The target was a reverse transcriptase zinc-binding domain-containing protein from Polyporaceae, possibly a single domain of it.

Target sequence: MAEVDSSMPSKEFDALLEGIPRRHANLLVQFRTNHVPLQSYLHRFGRAPDATCPTCLQEPETVAHYLFACPTYSLHRAIHFRTLCFSGRTLRTLLNSRDALRPLFAYINTTGRLRTVFGTLPDPCPDDDDTV

Starting antibody Fv, with the heavy (H:) and light (L:) chains each numbered sequentially: VH: QVQLVQSGAEVKKPGSSVKVSCKASGYTITNYSMHWVRQAPGQGLEWMGIINPKTGKTYYNQRFKGRVTITADESTSTAYMELSSLRSEDTAVYYCARLPTLTDNKSYWGQGTLVTVSS VL: DIVMTQTPLSLSVTPGQPASISCRSSQSLEDGFGNSRLHWYLQKPGQSPQLLIYKASNRASGVPDRFSGSGSGTDFTLKISRVEAEDVGVYYCMQDYSREPTFGQGTKLEIK

The two are predicted to dock like this:
């Protein structure tokens, strides 16, 4: 199973961040650096009583669990990640690919898991739909 | 040496309740979620619900429509499953289990508790 | 609910011969990691279920090499390359793709 993405900055990642709103960029950085306030993070820093996923109750809520494993969100992944091929459904690809931005943030929004912290995040690429 | 030891067999009347215990040893009960699964005689396995023993938070199989209550007591390392409004079709062996997760590929099951519901 | 359908429901095998059990789900069990949320359990006579295979193809600790799992999507197979007397029991597939895990009906394996 995939680990959280490397903490090393890259020109590709920096370029990805330049094209999106600051709120989206901040959340991407948190995912890449394993600092998103999911239950495992909150427990590690003393803000939750344990690391167990609060929605599925089965295992620690890590970045990998939230994005790829949590059975609470299986249908969300099936809906929002269907345009990504299986080889493109890795932690690296999901966090570093422009093609993954809309699916990823649609996933984040529709799960609602991070809404109390980040609110609803609008489409990270609104101008892409205005090409006509 | 993880071990889950359940309470003994019970005979119940329709309409009553049963509470089955599951005592965990060889690990700290609050570090892993606990599942309950039942098996009617000659039938397959049916998942009933899960508890996070640290927080007491639960999630249940919708087929039981609020008849199941799962609890845990950290001080005694014991989980409990209570099934109310018993019917004859609730006759089954009831298991507690620690099931595999993303990060833990181990599975541990209690020995099972036969609950018989008859008039 | 995700329905898990096993075939055959009963299997009688001469010792030393192979056995194959099929499990089909009513929807895909593939998560976003490419892992199949499909697991196999064996319940020997008079015993609690024990894990054999997790995530379609990974043998649990202590499970002999003659057991193997394969498949993806909605179609999965458990194979026993050479059946032994100790393999008698009921085999169940189980999904944890959804929050409500479900089991197949079971396949009873007997020795001829």
């Amino acid at each position: 199973m995939a680990e959280v993405d490397s903490s090393m900055p890259s020109k590709e990642f920096d370029a990805l961040l330049e094209g999106i709103p600051r709120r989206h960029a901040n959340l991407l950085v948190q995912f890449r650096t394993n600092h998103v306030p999911l239950q495992s993070y909150l427990h590690r820093f003393g803000r939750a009583p344990d690391a167990t996923c609060p929605t599925c109750l089965q295992e620690p809520e890590t970045v990998a669990h939230y994005l790829f494993a949590c059975p609470t969100y299986s249908l969300h992944r099936a809906i929002h990640f269907r345009t990504l091929c299986f080889s493109g459904r890795t932690l690296r690809t999901l966090l570093n690919s422009r093609d993954a931005l809309r699916p990823l943030f649609a996933y984040i929004n529709t799960t609602g898991r991070l809404r109390t912290v980040f609110g609803t995040l609008p489409d990270p690429c609104p101008d892409d739909d205005d090409t006509v | 040496q993880v071990q889950l030891v359940q309470s003994g067999a019970e005979v119940k009347k329709p309409g009553s309740s049963v509470k089955v215990s599951c005592k965990a040893s060889g690990y700290t009960i609050t570090n892993y979620s606990m599942h309950w699964v039942r098996q009617a005689p000659g039938q397959g396995l049916e998942w009933m619900g899960i508890i996070n023993p640290k927080t007491g938070k639960t999630y249940y199989n919708q087929r039981f429509k609020g008849r199941v209550t799962i609890t845990a007591d950290e001080s005694t390392s014991t989980a409990y499953m209570e099934l109310s409004s018993l019917r004859s079709e609730d006759t089954a062996v009831y298991y507690c289990a620690r099931l595999p997760t993303l990060t833990d590929n181990k599975s541990y099951w209690g020995q099972g508790t036969l609950v018989t519901v008859s008039s | 609910d995700i329905v898990m359908t096993q075939t055959p429901l009963s299997l009688s095998v001469t010792p030393g011969q192979p056995a194959s059990i099929s499990c089909r789900s009513s929807q895909s069990l593939e998560d976003g990691f490419g892992n199949s949320r499909l697991h196999w359990y064996l319940q020997k006579p008079g015993q609690s279920p024990q894990l054999l295979i997790y995530k379609a193809s990974n043998r649990a600790s202590g499970v002999p090499d003659r057991f193997s799992g394969s498949g993806s999507g909605t179609d999965f197979t458990l194979k026993i390359s050479r059946v032994e007397a100790e393999d008698v029991g009921v085999y169940y597939c189980m999904q944890d793709y959804s929050r409500e895990p479900t089991f197949g009906q079971g396949t009873k394996l007997e020795i001829k």

All structures and effects on binding came from computed models of the complex, and none was measured.

The first round made the substitution H:K57L in CDR-H2, where the lysine hydrogen-bonded to the backbone of target P54 and lay against target L57. Predicted affinity increased, and the variant became the reference, the design on which further substitutions were made. The leucine gave up the hydrogen bond but packed against both target residues, while L:F33 gained contact with target A69. A proline and a leucine offer a nonpolar surface, so covering it probably mattered more than the bond did.

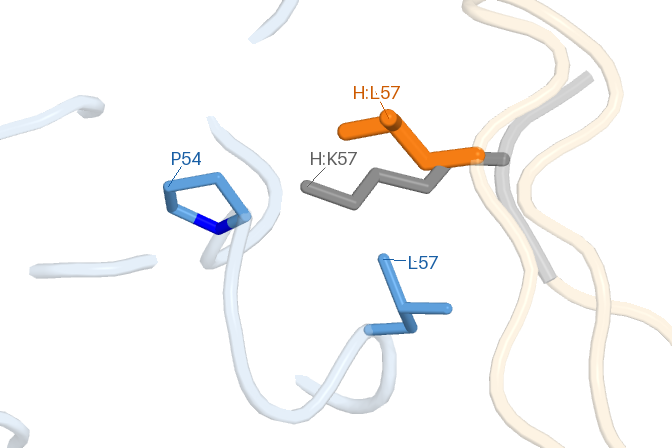
H:K57L is shown beside target P54 and L57, with the old side chain in gray, the new one in orange and target residues in blue. In every panel, a dashed line is a polar contact in that particular model; some don't hold up in repeat predictions, and the text doesn't count them.

Next came L:R99Y in CDR-L3. The arginine donated a hydrogen bond to the backbone of target T55 and rested on target T72. The predicted effect was strongly negative. The model could no longer place the antibody with confidence, so there were no new contacts to trust. A rigid tyrosine presumably could not reach that backbone the way a long, flexible arginine did.

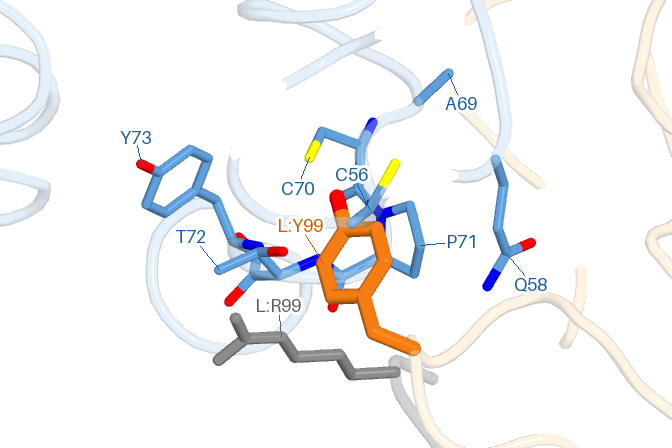
L:R99Y is overlaid on the reference pose, near target C56, Q58 and A69 through Y73.

Back in CDR-H2, H:K54W replaced a lysine that lay along target P49 and D50. By the model, this variant was far less likely to bind, and no reliable complex emerged. The likely costs were the loss of a positive charge beside the acidic D50 and the bulk of the indole ring, though the round could not separate them.

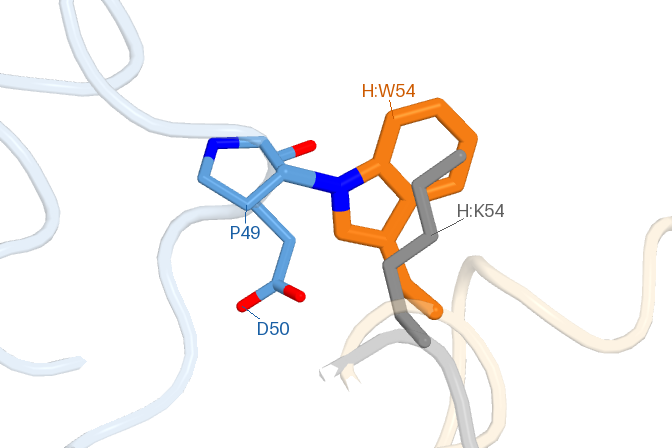
H:K54W appears with target P49 and D50.

The fourth round tried H:L102Y in CDR-H3, where the leucine touched target E59 and hydrogen-bonded to it through its own backbone. Predicted binding was essentially unchanged, and the leucine stayed. The tyrosine leaned on target A69, while H:T101 and the backbone of H:T103 took over the bonding to E59, and H:N52 met target T52. However, L:G32 lost its backbone hydrogen bond with target F68, and L:F33 left target A64 and A69. The gains and losses seemed to cancel.

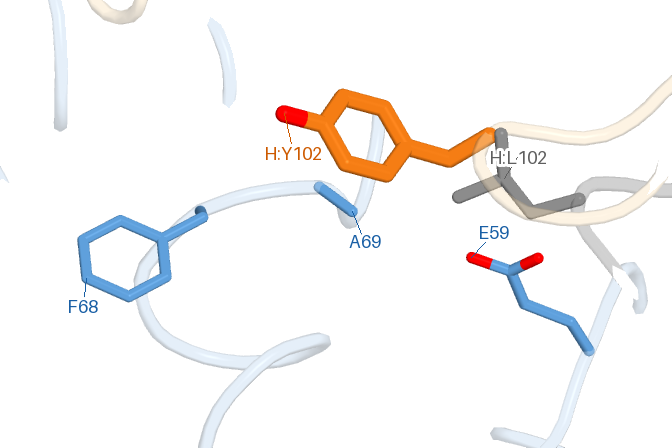
H:L102Y is drawn with target E59, F68 and A69.

One position along, H:T103N changed a threonine that only grazed target E59. The substitution was predicted to be harmless but brought no benefit, and it was not kept. The asparagine grazed E59 in the same way, which suggested that neither small polar side chain did much at the interface.

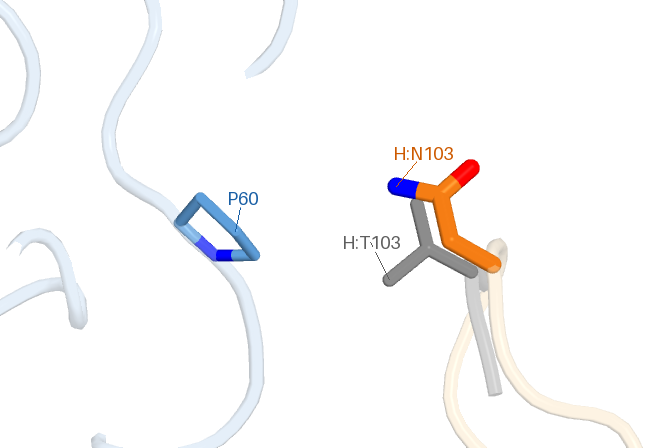
H:T103N is shown near target P60.

In the sixth round, H:Y59R replaced a CDR-H2 tyrosine in faint contact with target L57. Predicted affinity decreased. Although the arginine packed against target C56 and L57, H:L57 came away from target P54, L:F33 came away from target A69, and L:R99 lost its hydrogen bond to target T55. The new contacts were apparently made at the expense of more useful ones.

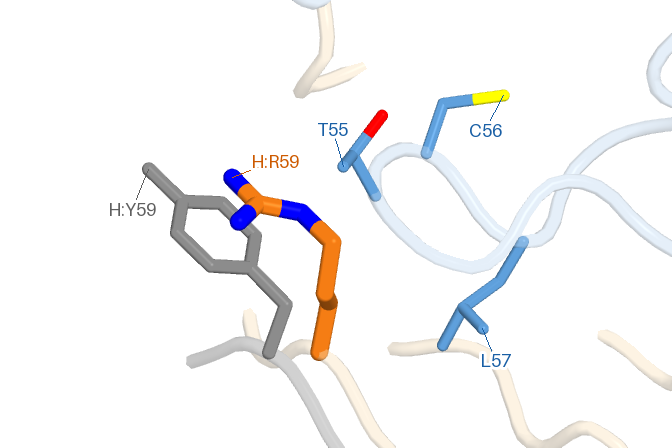
H:Y59R appears alongside target T55, C56 and L57.

Then came H:S33N in CDR-H1, at a serine that hydrogen-bonded to the backbone of target L57. Predicted binding was greatly reduced, and the model found no dependable arrangement for the complex. Asparagine can form hydrogen bonds too, so the trouble was probably size and geometry, with room for only a short side chain so close to the target's main chain.

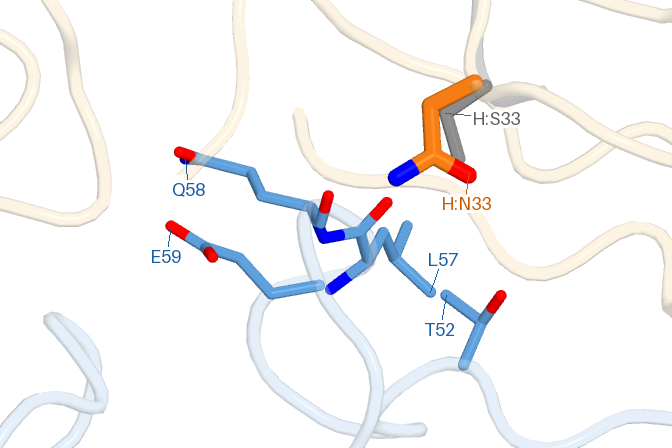
H:S33N is superimposed on the reference pose, with target T52, L57, Q58 and E59.

The eighth round, L:R99L, returned to the arginine that reached the backbone of target T55 and touched target T72. This was predicted to be very harmful, leaving the antibody's placement uncertain. Leucine keeps some of arginine's aliphatic character but has no side-chain donor. Taken with the tyrosine result, this suggested that the position needed both length and a hydrogen-bonding tip, and perhaps the charge as well.

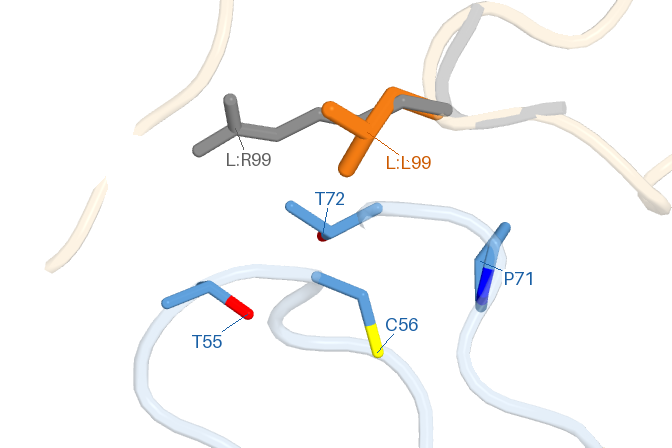
L:R99L is laid onto the reference pose beside target T55, C56, P71 and T72.

Next door, L:S98G removed the side chain of a serine that just brushed target P71. The predicted effect was negative. The glycine made only marginal contact with target P71 and S74, so the contacts did not explain the drop. One possibility was that glycine loosened the loop that presented L:R99.

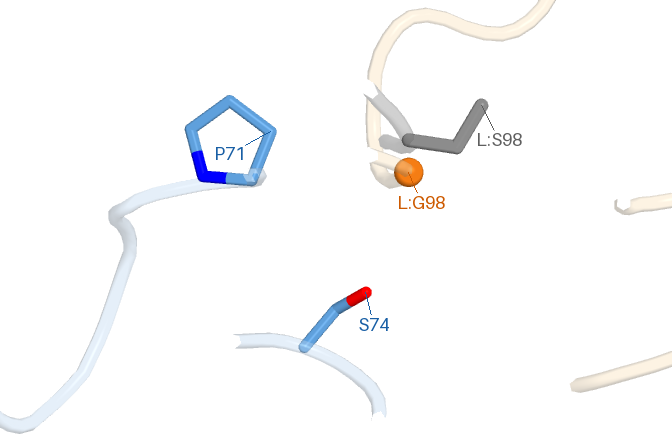
L:S98G is shown with target P71 and S74.

The same serine, at the fringe of target P71, was then changed by L:S98T. Predicted binding was improved, and this variant became the reference. The threonine itself only skimmed target P71 and S74, but its neighbor L:R99 now packed against P71. A beta-branched residue restricts the backbone where glycine frees it, so both results at this position fit the idea that a steadier CDR-L3 suited the target.

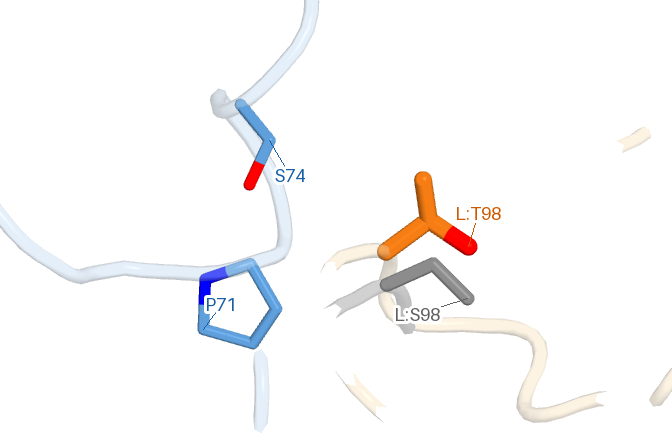
L:S98T is shown with target P71 and S74.

The eleventh round tested H:L102P, at the leucine whose backbone hydrogen-bonded to target E59 as it packed there. Predicted affinity stayed about level, and the reference stood. Proline has no amide hydrogen to donate, and the bond disappeared, but its ring met target E59 and A69. H:T101 bonded to E59 instead and touched target Q58, and H:T55 reached target D50. Meanwhile, H:L57 lost target P54, L:F33 lost target A64, and L:G32 lost its bond with target F68. As with tyrosine, the loop appeared able to hold E59 another way, for no net gain.

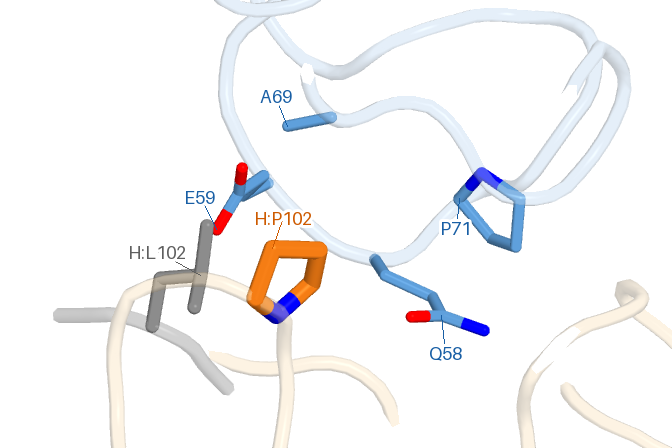
H:L102P is drawn among target Q58, E59, A69 and P71.

With H:L57F, an aromatic ring replaced the leucine that covered target P54 and L57. Predicted affinity decreased sharply, and the model gave no trustworthy pose. Being nonpolar was evidently not enough here. The broad, rigid ring probably could not fit where an aliphatic chain had settled.

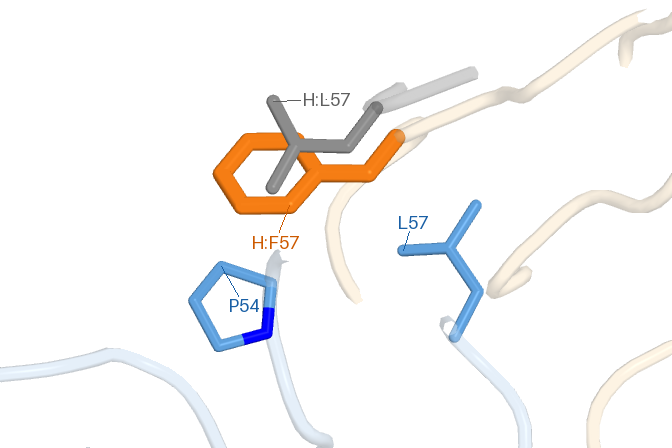
H:L57F appears next to target P54 and L57.

The thirteenth round moved to CDR-L1 with L:F33L, where the phenylalanine lay across target A64, F68 and A69. The substitution was predicted to be helpful and was carried into the reference. The leucine kept F68 and A69 but let go of A64. L:D31 also came to rest on A69, while L:R99 lost its packing against target P71. The smaller side chain may have let the loop sit more comfortably, though the contacts alone did not settle the reason.

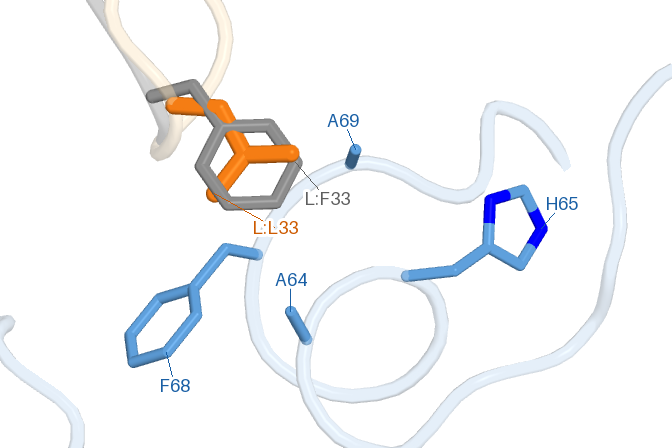
L:F33L is shown against target A64, H65, F68 and A69.

H:L57K then put the starting lysine back in place of the leucine on target P54 and L57. The predicted effect was neutral, and the reference kept its leucine. This time the lysine packed against both target residues, without its earlier hydrogen bond. Its long hydrocarbon stem could plausibly do the leucine's job, so the advantage seen in the first round seemed to depend on the rest of the design.

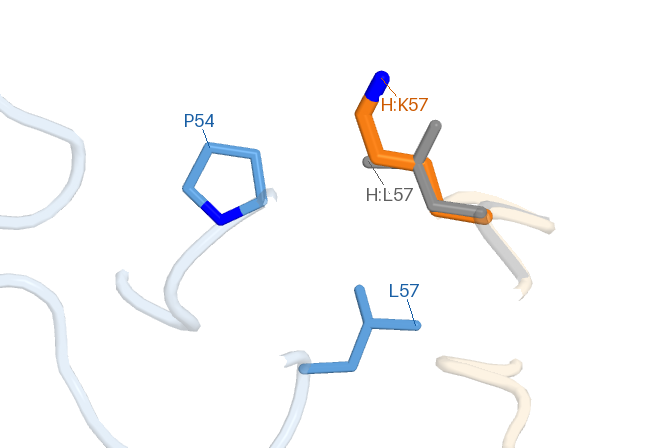
H:L57K is drawn with target P54 and L57.

In the fifteenth round, L:P101Y changed a CDR-L3 proline that had no consistent contact with the target. By the model, the variant was about as likely to bind as the reference, and it was set aside. The tyrosine did reach target Q58, both packing against it and forming a hydrogen bond. That bond may simply have replaced bonds to water, or been offset by the loss of proline's rigidity.

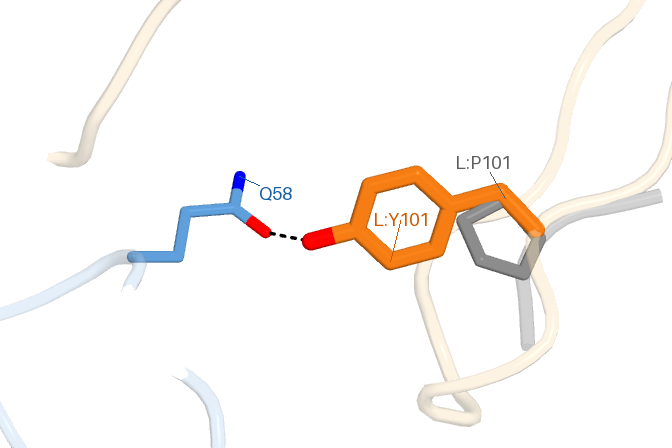
L:P101Y appears with target Q58.

L:L33E placed a charge where the leucine rested on target F68 and A69. Predicted binding was largely unchanged, and the leucine was retained. The glutamate kept contact with A69 alone. This tolerance suggested that the earlier gain here owed more to removing the phenylalanine ring than to any need for leucine's nonpolar surface.

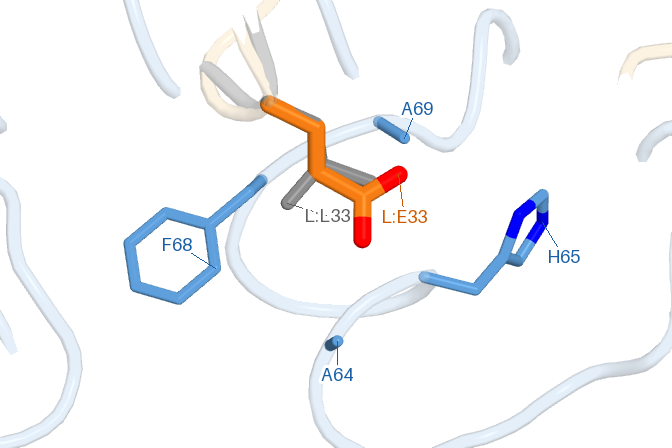
L:L33E is shown against target A64, H65, F68 and A69.

The seventeenth round made L:Y97M in CDR-L3, where the tyrosine lay against target S74 and hydrogen-bonded to it through its backbone. Predicted affinity hardly moved, and the substitution was not adopted. The methionine had only glancing contact with target P71 and S74, and the hydrogen bond was gone. The interaction with S74 therefore seemed to contribute little.

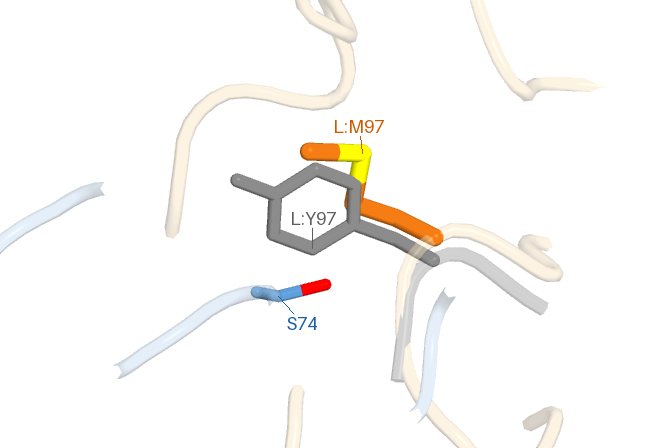
L:Y97M is drawn beside target S74.

The best design of the series was thus H:K57L + L:F33L + L:S98T. Its predicted binding was greatly improved over the start, and its interface was modelled with confidence.

Final sequence: VH: QVQLVQSGAEVKKPGSSVKVSCKASGYTITNYSMHWVRQAPGQGLEWMGIINPKTGLTYYNQRFKGRVTITADESTSTAYMELSSLRSEDTAVYYCARLPTLTDNKSYWGQGTLVTVSS VL: DIVMTQTPLSLSVTPGQPASISCRSSQSLEDGLGNSRLHWYLQKPGQSPQLLIYKASNRASGVPDRFSGSGSGTDFTLKISRVEAEDVGVYYCMQDYTREPTFGQGTKLEIK

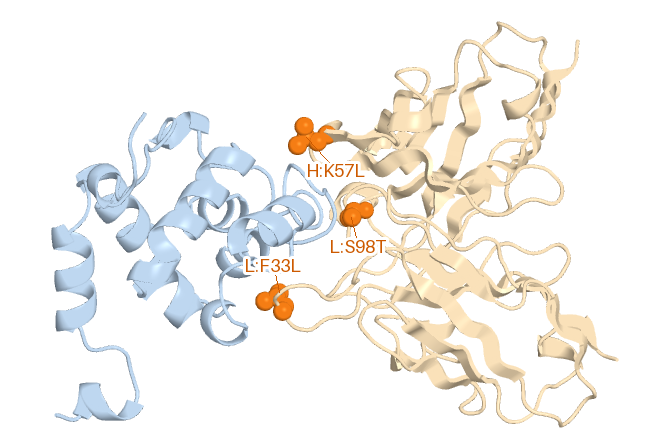
The whole final complex is shown with the target in pale blue, the antibody in pale orange and the side chains from H:K57L + L:F33L + L:S98T as orange spheres.

On this target, the predictions favored a binder that hydrogen-bonded to exposed loop backbone and covered small nonpolar patches with modest side chains. The interface appeared to rest on a short serine at H:33 for the backbone of target L57, an arginine at L:99 for the backbone of target T55 and the surface of T72, and a lysine at H:54 beside target P49 and D50. H:57 did best with an aliphatic chain over target P54 and L57, supplied by leucine or, in the final background, equally by lysine. Threonine was preferred at L:98, probably to steady the loop, and at L:33 leucine was preferred to phenylalanine, with glutamate doing about as well as leucine.

H:102, H:103, L:97 and L:101 tolerated the substitutions tried without gaining from them, and CDR-H3 kept a hydrogen bond to target E59 even when H:102 changed. The predictions argued against aromatic rings at H:54, H:57 and L:99, leucine at L:99, the larger asparagine at H:33, glycine at L:98, and arginine at H:59, whose added contacts came with the loss of existing ones.